User: The target is Activator of Hsp90 ATPase homologue 1/2-like C-terminal domain-containing protein.

Target sequence: METYNWTQFTKRIPVNASINTLYSAWTTREGLENFFLRKAEFKSTENIIRDRDEPIKVNDTYEWMWFGYDDDSVEHGQVVDLNGKDFLKFTFGKAGIVSITLKQEEGETIVELTQSEIPTDEQSRVYYHLGCSEGWTFYLANLKSVTEGGIDLRNKNEKIKRVVSS

Starting minibinder: GFFFLFDPDDFEEALENSDFAEELIEEALKRRYRRYASGDKDRKHFAELLEIIREEFKEERDIIKAMLR

Modelled complex:
Amino acid sequence: METYNWTQFTKRIPVNASINTLYSAWTTREGLENFFLRKAEFKSTENIIRDRDEPIKVNDTYEWMWFGYDDDSVEHGQVVDLNGKDFLKFTFGKAGIVSITLKQEEGETIVELTQSEIPTDEQSRVYYHLGCSEGWTFYLANLKSVTEGGIDLRNKNEKIKRVVSS
Amino acid sequence: GFFFLFDPDDFEEALENSDFAEELIEEALKRRYRRYASGDKDRKHFAELLEIIREEFKEERDIIKAMLR
Repeated sequence: METYNWTQFTKRIPVNASINTLYSAWTTREGLENFFLRKAEFKSTENIIRDRDEPIKVNDTYEWMWFGYDDDSVEHGQVVDLNGKDFLKFTFGKAGIVSITLKQEEGETIVELTQSEIPTDEQSRVYYHLGCSEGWTFYLANLKSVTEGGIDLRNKNEKIKRVVSS
Repeated sequence: GFFFLFDPDDFEEALENSDFAEELIEEALKRRYRRYASGDKDRKHFAELLEIIREEFKEERDIIKAMLR
């Protein structure tokens, strides 16, 4: 009988879009801001800010902010790996590492997200394992909704704090 | 942090929030679709998204239940 693995989880969602479209959604500032982030700033290793539609590269650093949180709630990190077509990996603060794989399965385009290297102490299990798992479920649903021409699910009213959707 | 639906004060509250996370997300989704949806396309998206959210939380519920014991 296998015990539950607290170091990682995987989320999968079908999105009716090409791998190229979804790759751009994850690898440009404009793409990430469309479903996930209020501010998805990336800088090259020369400390030059990437243009909004410019593809990110390995070793770019990022500064991320979400709708529902103010500017003091910022995540900093780095692009660890990517291949230009269907895979990227980035750091995620104390919560570990996130990998995105885009693939075709049974005629569906699948976005597969794995968060790994998650600390396994009791606090981290709730804050970073369960909490991130729940958050990623929401943002992947939003990726599907927005990409397929639906409604953006995010709360964008700056007067309503700490609510990802209203 | 940035993924939490609420910013809990302690571990027990964080675990309680996880226990209710599916309901919170579903209610937020319902509210958005009541307020902003228009036409058959939006109705289809609502149904598909709701089903996906429910399926993703099936595996997590057993884990949360075990932690609450």

Model: Nothing here is measured in an experiment: all structures and effects on binding come from a model.

User: What does p.Phe11Leu, in the binder's first helix, do?

Model: It is predicted to weaken binding. Phe11 rests against target Glu122 and Val126, whereas leucine only makes a backbone hydrogen bond to Glu122. The pose shifts, and binder Phe3 leaves target Cys132. The smaller side chain probably covers this surface less well, so the starting design remains the current lead.

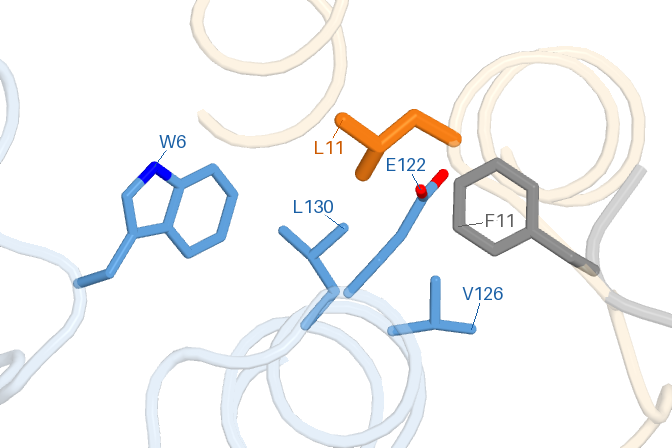
Binder p.Phe11Leu near target Glu122 and Val126, with the old binder laid onto the new pose, the old side chain gray, the new one orange and target residues blue. In every panel, a dashed line is a polar contact in that particular model; the text follows the consensus of the predictions, so the two can differ.

User: What about p.Arg32Lys with p.Ile63Tyr, one in each helix?

Model: The calculation strongly disfavors the pair. Arg32 hydrogen-bonds to the target backbone at Asp152 and Arg154; lysine keeps the Arg154 bond and lies against Ile151 and Leu153. Ile63 touches target Tyr4 and Trp6, but tyrosine reaches only Tyr4. Losing Trp6 may be costly, though this round cannot separate the mutations.

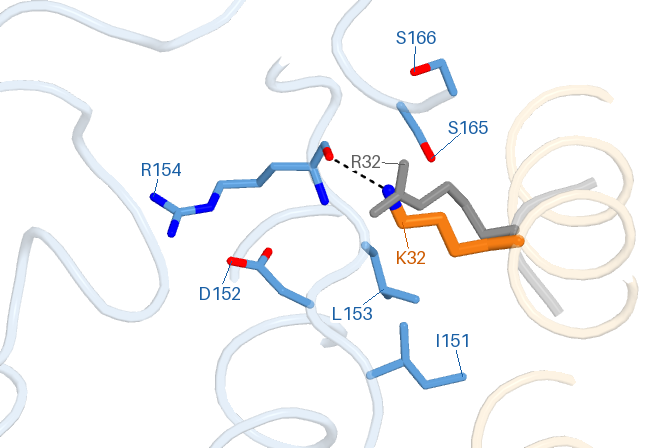
Binder p.Arg32Lys with target Ile151, Asp152, Leu153 and Arg154.

User: And p.Ser18Lys, in the first helix?

Model: This is expected to be a much weaker binder. Ser18 only grazes target Glu134, and lysine forms no lasting contact despite its complementary charge. Binder Arg32 even gains a hydrogen bond to the backbone of target Leu153, so the contacts leave the drop unexplained.

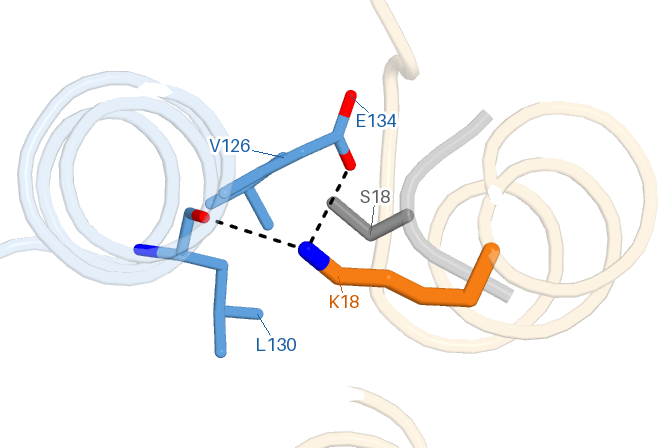
Binder p.Ser18Lys with target Val126, Leu130 and Glu134.

User: How does p.Ser18Glu fare alongside p.His45Ala, in the second helix?

Model: Together they are predicted to weaken binding greatly. Glu18 finds no stable partner, and Ala45 gives up the histidine's hydrogen bond and packing with target Glu148. The pose moves, and binder Phe2, Phe3 and Phe11 lose their respective contacts with target Trp66, Cys132 and Glu122. Either mutation could be responsible.

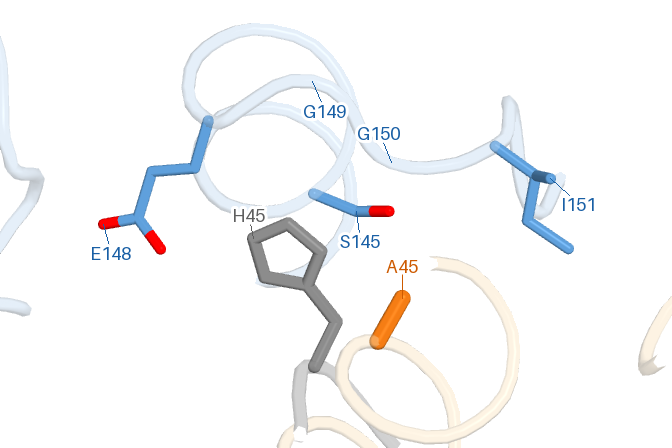
Binder p.His45Ala with target Ser145, Glu148 and Ile151.

User: What happens with p.Asp10Trp, in the loop before the first helix?

Model: It is heavily disfavored by the calculation. Asp10 has no consistent target contact, while tryptophan lies against target Arg162 in a shifted pose. Other contacts appear, but binder Phe11 leaves target Glu122 and binder Glu60 leaves target Glu134. The added ring may draw the binder into a poorer overall fit.

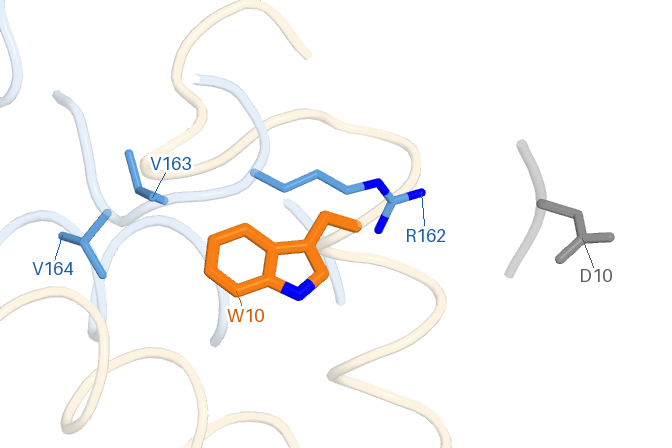
Binder p.Asp10Trp with target Arg162, Val163 and Val164, the old binder laid onto the new pose.

User: What comes of combining p.Tyr36His and p.Phe57Tyr?

Model: A much weaker binder is expected. Tyr36 sits against target Ile151, a contact the smaller, more polar histidine fails to hold. Tyr57 keeps the phenylalanine's packing on target Glu134 and Thr137 and adds a hydrogen bond to the Glu134 backbone. The lost nonpolar contact is a plausible cause, but neither mutation is isolated.

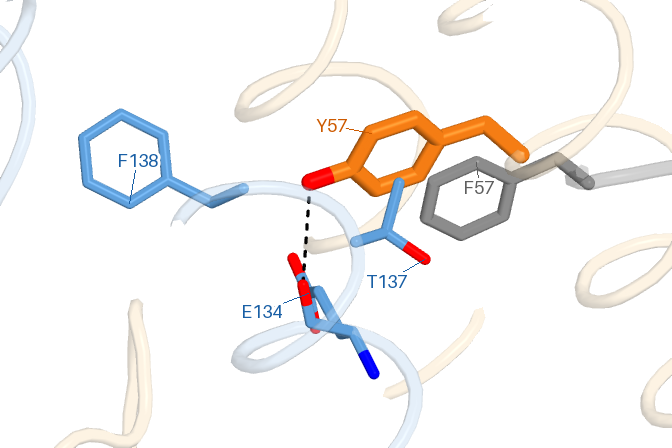
Binder p.Phe57Tyr with target Glu134, Thr137 and Phe138.

User: What does p.Phe11Ile do?

Model: The prediction is far weaker binding. Isoleucine keeps target Val126 but loses Glu122, and a new contact between binder Phe6 and target Gly131 does not compensate. Taken with the leucine result, this suggests the site needs the breadth of an aromatic ring as well as hydrophobicity.

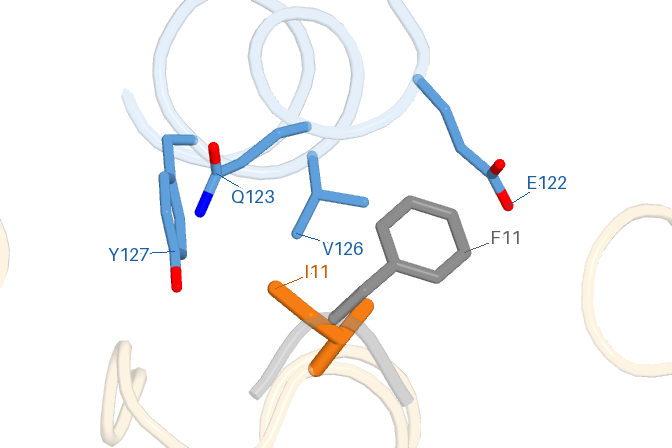
Binder p.Phe11Ile with target Glu122, Gln123, Val126 and Tyr127.

User: And p.Tyr36Trp, in the first helix?

Model: It is predicted to strengthen binding, and becomes the current lead. Tryptophan rests on target Ile151 as tyrosine does, and binder Ala66 picks up target Met1. The larger ring probably covers more of the nonpolar isoleucine, which would also fit histidine losing that contact.

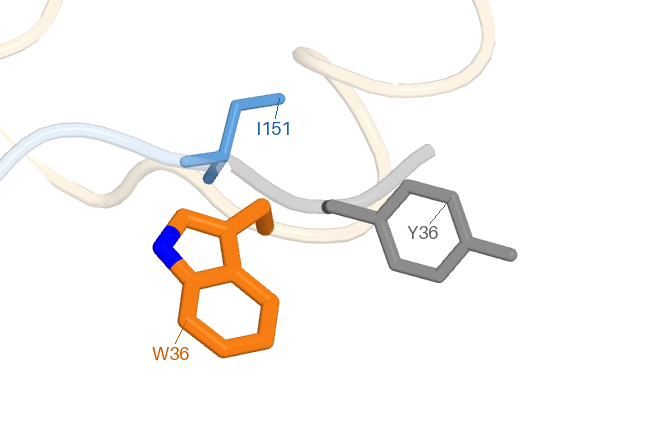
Binder p.Tyr36Trp with target Ile151.

User: With Trp36 in place, how do p.Pro8Leu and p.Leu29Phe do?

Model: The pair is strongly disfavored by the calculation. Loop position 8 still touches target Val126, and helix position 29 still touches target Leu153, so these contacts offer no explanation. Losing proline's rigidity or crowding the helix with a ring could matter, but both are guesses.

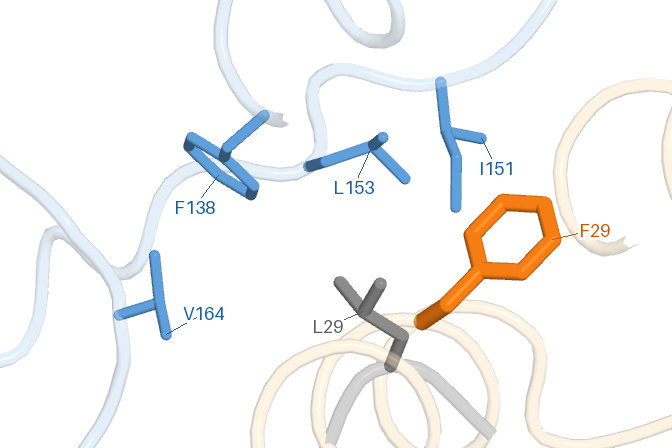
Binder p.Leu29Phe with target Phe138, Ile151, Leu153 and Val164.

User: What about p.Leu49Phe with p.Phe57Tyr, both in the second helix?

Model: They are predicted to weaken binding severely. In the current lead, Leu49 nestles against target Ala141, Lys144 and Ser145, and Phe57 against Glu134. The variant cannot be placed reliably, so its contacts are unknown. A ring at 49 may be too bulky, though Tyr57 also appears in an earlier disfavored pair.

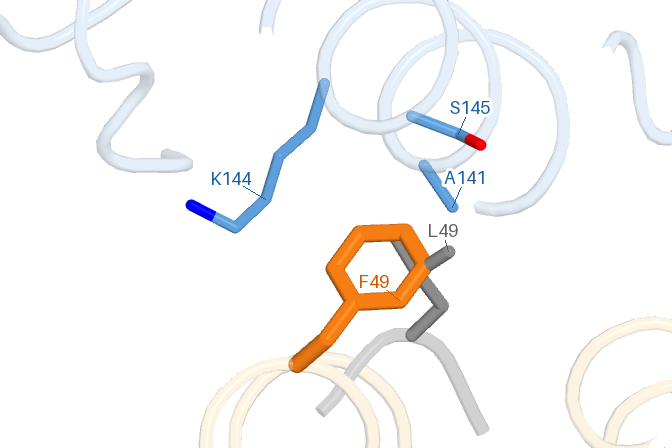
Binder p.Leu49Phe with target Ala141, Lys144 and Ser145.

User: How do p.Ala28Ile and p.Glu60Ile work out?

Model: The calculation favors them, and both join Trp36 in the current lead. In the first helix, Ala28 merely brushes target Val163, while isoleucine settles against Leu153. In the second, Glu60 lies against target Leu130 and Glu134, close to the latter's negative charge; isoleucine packs against Ser133 and Glu134 without that repulsion.

Binder Gly1 also gains backbone hydrogen bonds to target Phe67 and Tyr139, and binder Phe4 meets target Glu134, while the Met1 contact goes. Added nonpolar packing and relief of like charges could both help, but their shares are unknown.

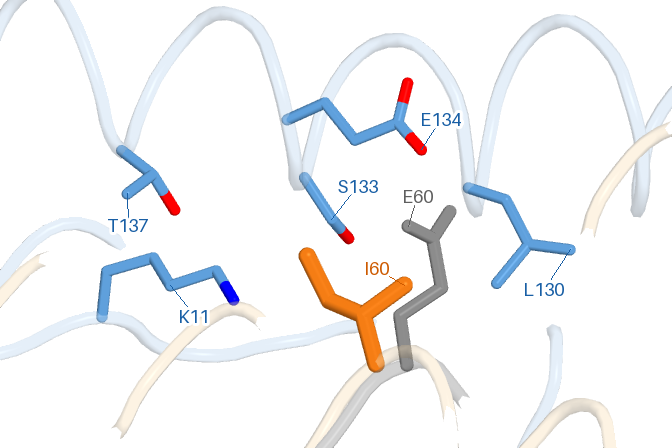
Binder p.Glu60Ile with target Leu130, Ser133 and Glu134.

User: What does p.Asp9Lys do in the binder's loop?

Model: Predicted binding is essentially unchanged, and the current lead keeps Asp9. Either residue only skims target Gln123, which may be why reversing the charge matters little. Binder Gly1 loses its new hydrogen bonds and binder His45 its contact with target Ser145, without an evident cost.

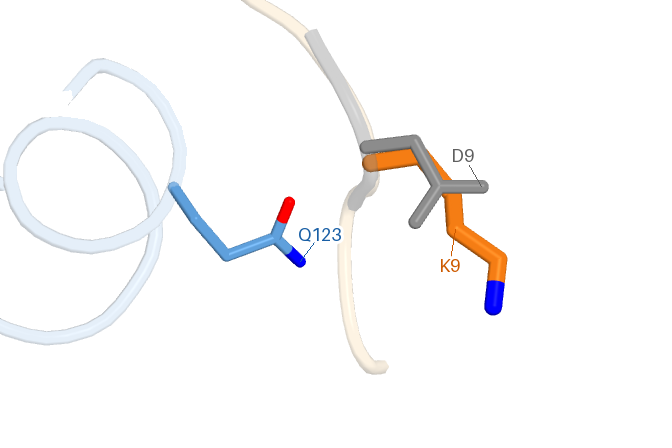
Binder p.Asp9Lys with target Gln123.

User: And p.Ile63Ser, in the second helix?

Model: It is expected to be a far weaker binder. Ile63 leans on target Tyr4 and Trp6, whereas small, polar serine scarcely reaches Tyr4. Binder Ile28 also leaves target Leu153, and binder Ser18 replaces Asn17 in hydrogen-bonding to target Glu134. Both serine and tyrosine at 63 lose Trp6, suggesting that isoleucine's nonpolar shape suits this aromatic patch.

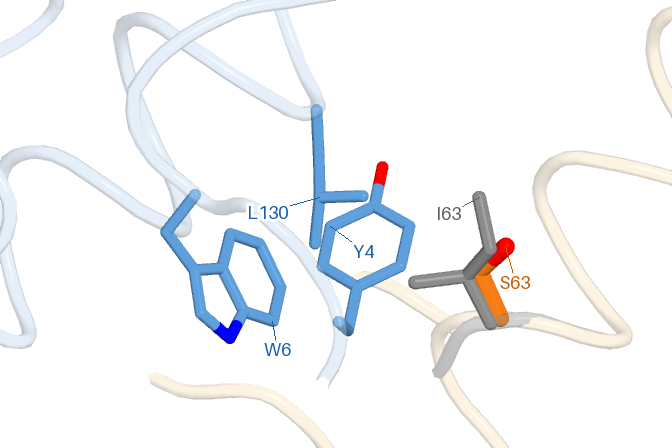
Binder p.Ile63Ser with target Tyr4, Trp6 and Leu130.

User: What is the effect of p.Asp7Lys with p.Arg32Lys?

Model: The calculation has no real preference, so neither is kept. Lys7 lies against target Tyr127, which the loop's aspartate hardly reaches. Lys32 preserves the arginine's packing on target Ile151 and Leu153 and its bond to the Arg154 backbone, adding one to the Asp152 backbone. Lysine thus seems tolerable at 32, pointing toward Tyr63 as the earlier problem, although the accompanying mutations differ.

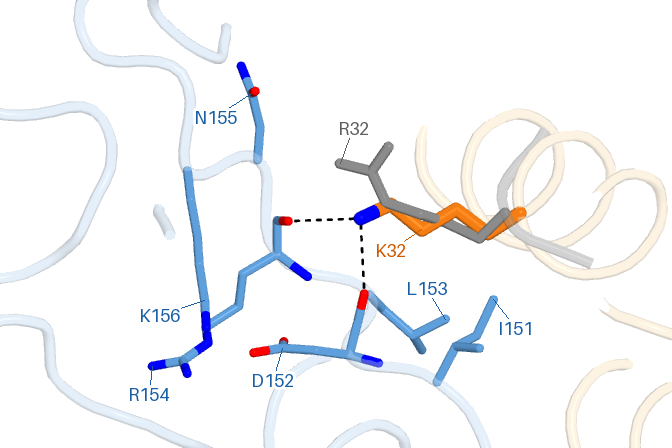
Binder p.Arg32Lys with target Ile151, Asp152, Leu153 and Arg154.

User: How about p.Ile53Val, in the second helix?

Model: It is expected to bind about as well as the current lead, which stays. Both side chains make only glancing contact with target Thr137 and Ala141, so trimming a carbon probably removes little. Binder Phe4 leaves target Glu134 with no apparent penalty.

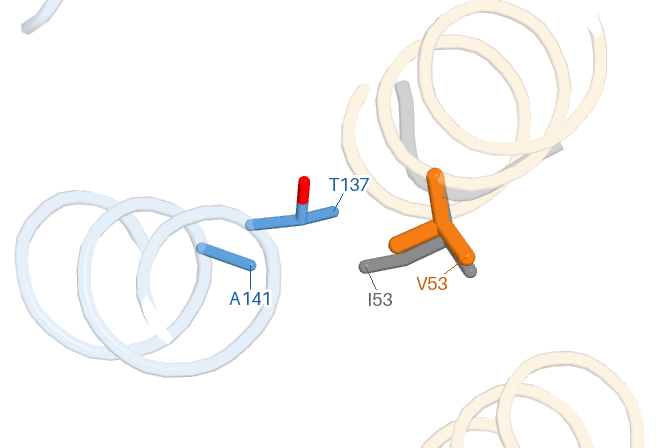
Binder p.Ile53Val with target Thr137 and Ala141.

User: What does p.Ser18Lys do on the current lead?

Model: Here too it is predicted to weaken binding sharply. Serine just brushes target Glu134, and the lysine variant has no dependable pose to interpret. Every variant with a long, charged residue at 18 fares badly, so space may be limited, though the contacts do not establish that.

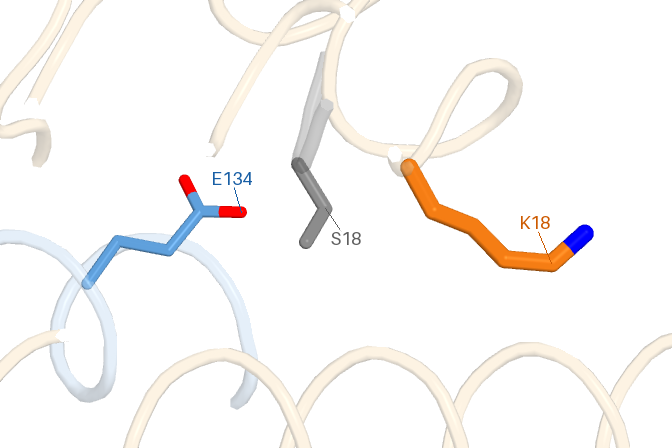
Binder p.Ser18Lys near target Glu134, with the variant laid onto the earlier design's pose.

User: And p.Leu49Tyr together with p.Glu56Asp?

Model: The calculation disfavors this by a wide margin. Leu49 fits against target Ala141, Lys144 and Ser145, while Glu56 forms a salt bridge with target Lys11 and touches Thr137. The variant's placement is too uncertain to show what replaces them. Tyrosine may crowd the site, as phenylalanine might, and the shorter aspartate may miss Lys11.

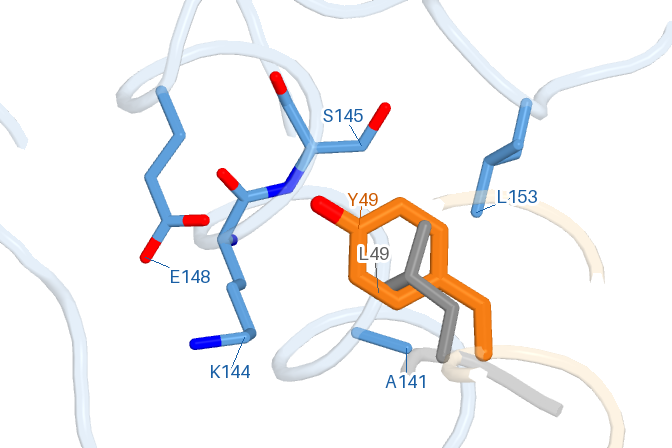
Binder p.Leu49Tyr with target Ala141, Lys144 and Ser145.

User: Which design comes out best overall?

Model: The one carrying p.Ala28Ile, p.Tyr36Trp and p.Glu60Ile. It has a confidently modelled interface and is expected to be a much stronger binder than the start.

Its sequence: GFFFLFDPDDFEEALENSDFAEELIEEILKRRYRRWASGDKDRKHFAELLEIIREEFKEIRDIIKAMLR

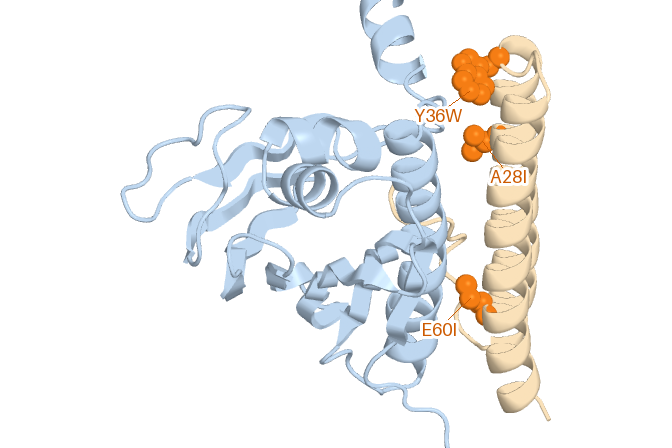
The whole final complex, with the target pale blue, the binder pale orange and side chains that differ from the start as orange spheres.

User: What does this target want from a binder?

Model: The predictions favor broad nonpolar packing with well-placed polar contacts. In the binder's opening loop, Phe2, Phe3 and Phe4 cover target residues including Trp66, Cys132 and Phe138, though they are never varied. The first helix does best with an aromatic ring at 11 against target Glu122 and Val126, and tryptophan at 36 against target Ile151. Binder Ile28 and Leu29 meet target Leu153, and either arginine or lysine at 32 can bond to the nearby target backbone.

On the second helix, the calculation favors leucine at 49 against target Ala141, Lys144 and Ser145, phenylalanine at 57 and isoleucine at 60 beside target Glu134, and isoleucine at 63 against target Tyr4 and Trp6. Binder His45 and Glu56 pair with target Glu148 and Lys11, respectively. The evidence for 28, 29, 32, 45, 49, 56, 57 and 60 comes only from paired mutations.

Binder positions 9 and 53 tolerate the changes tried. The predictions argue against aliphatic replacements at 11, tryptophan at 10, long charged residues at 18 and serine at 63, and more tentatively against rings at 49 or an acid at 60.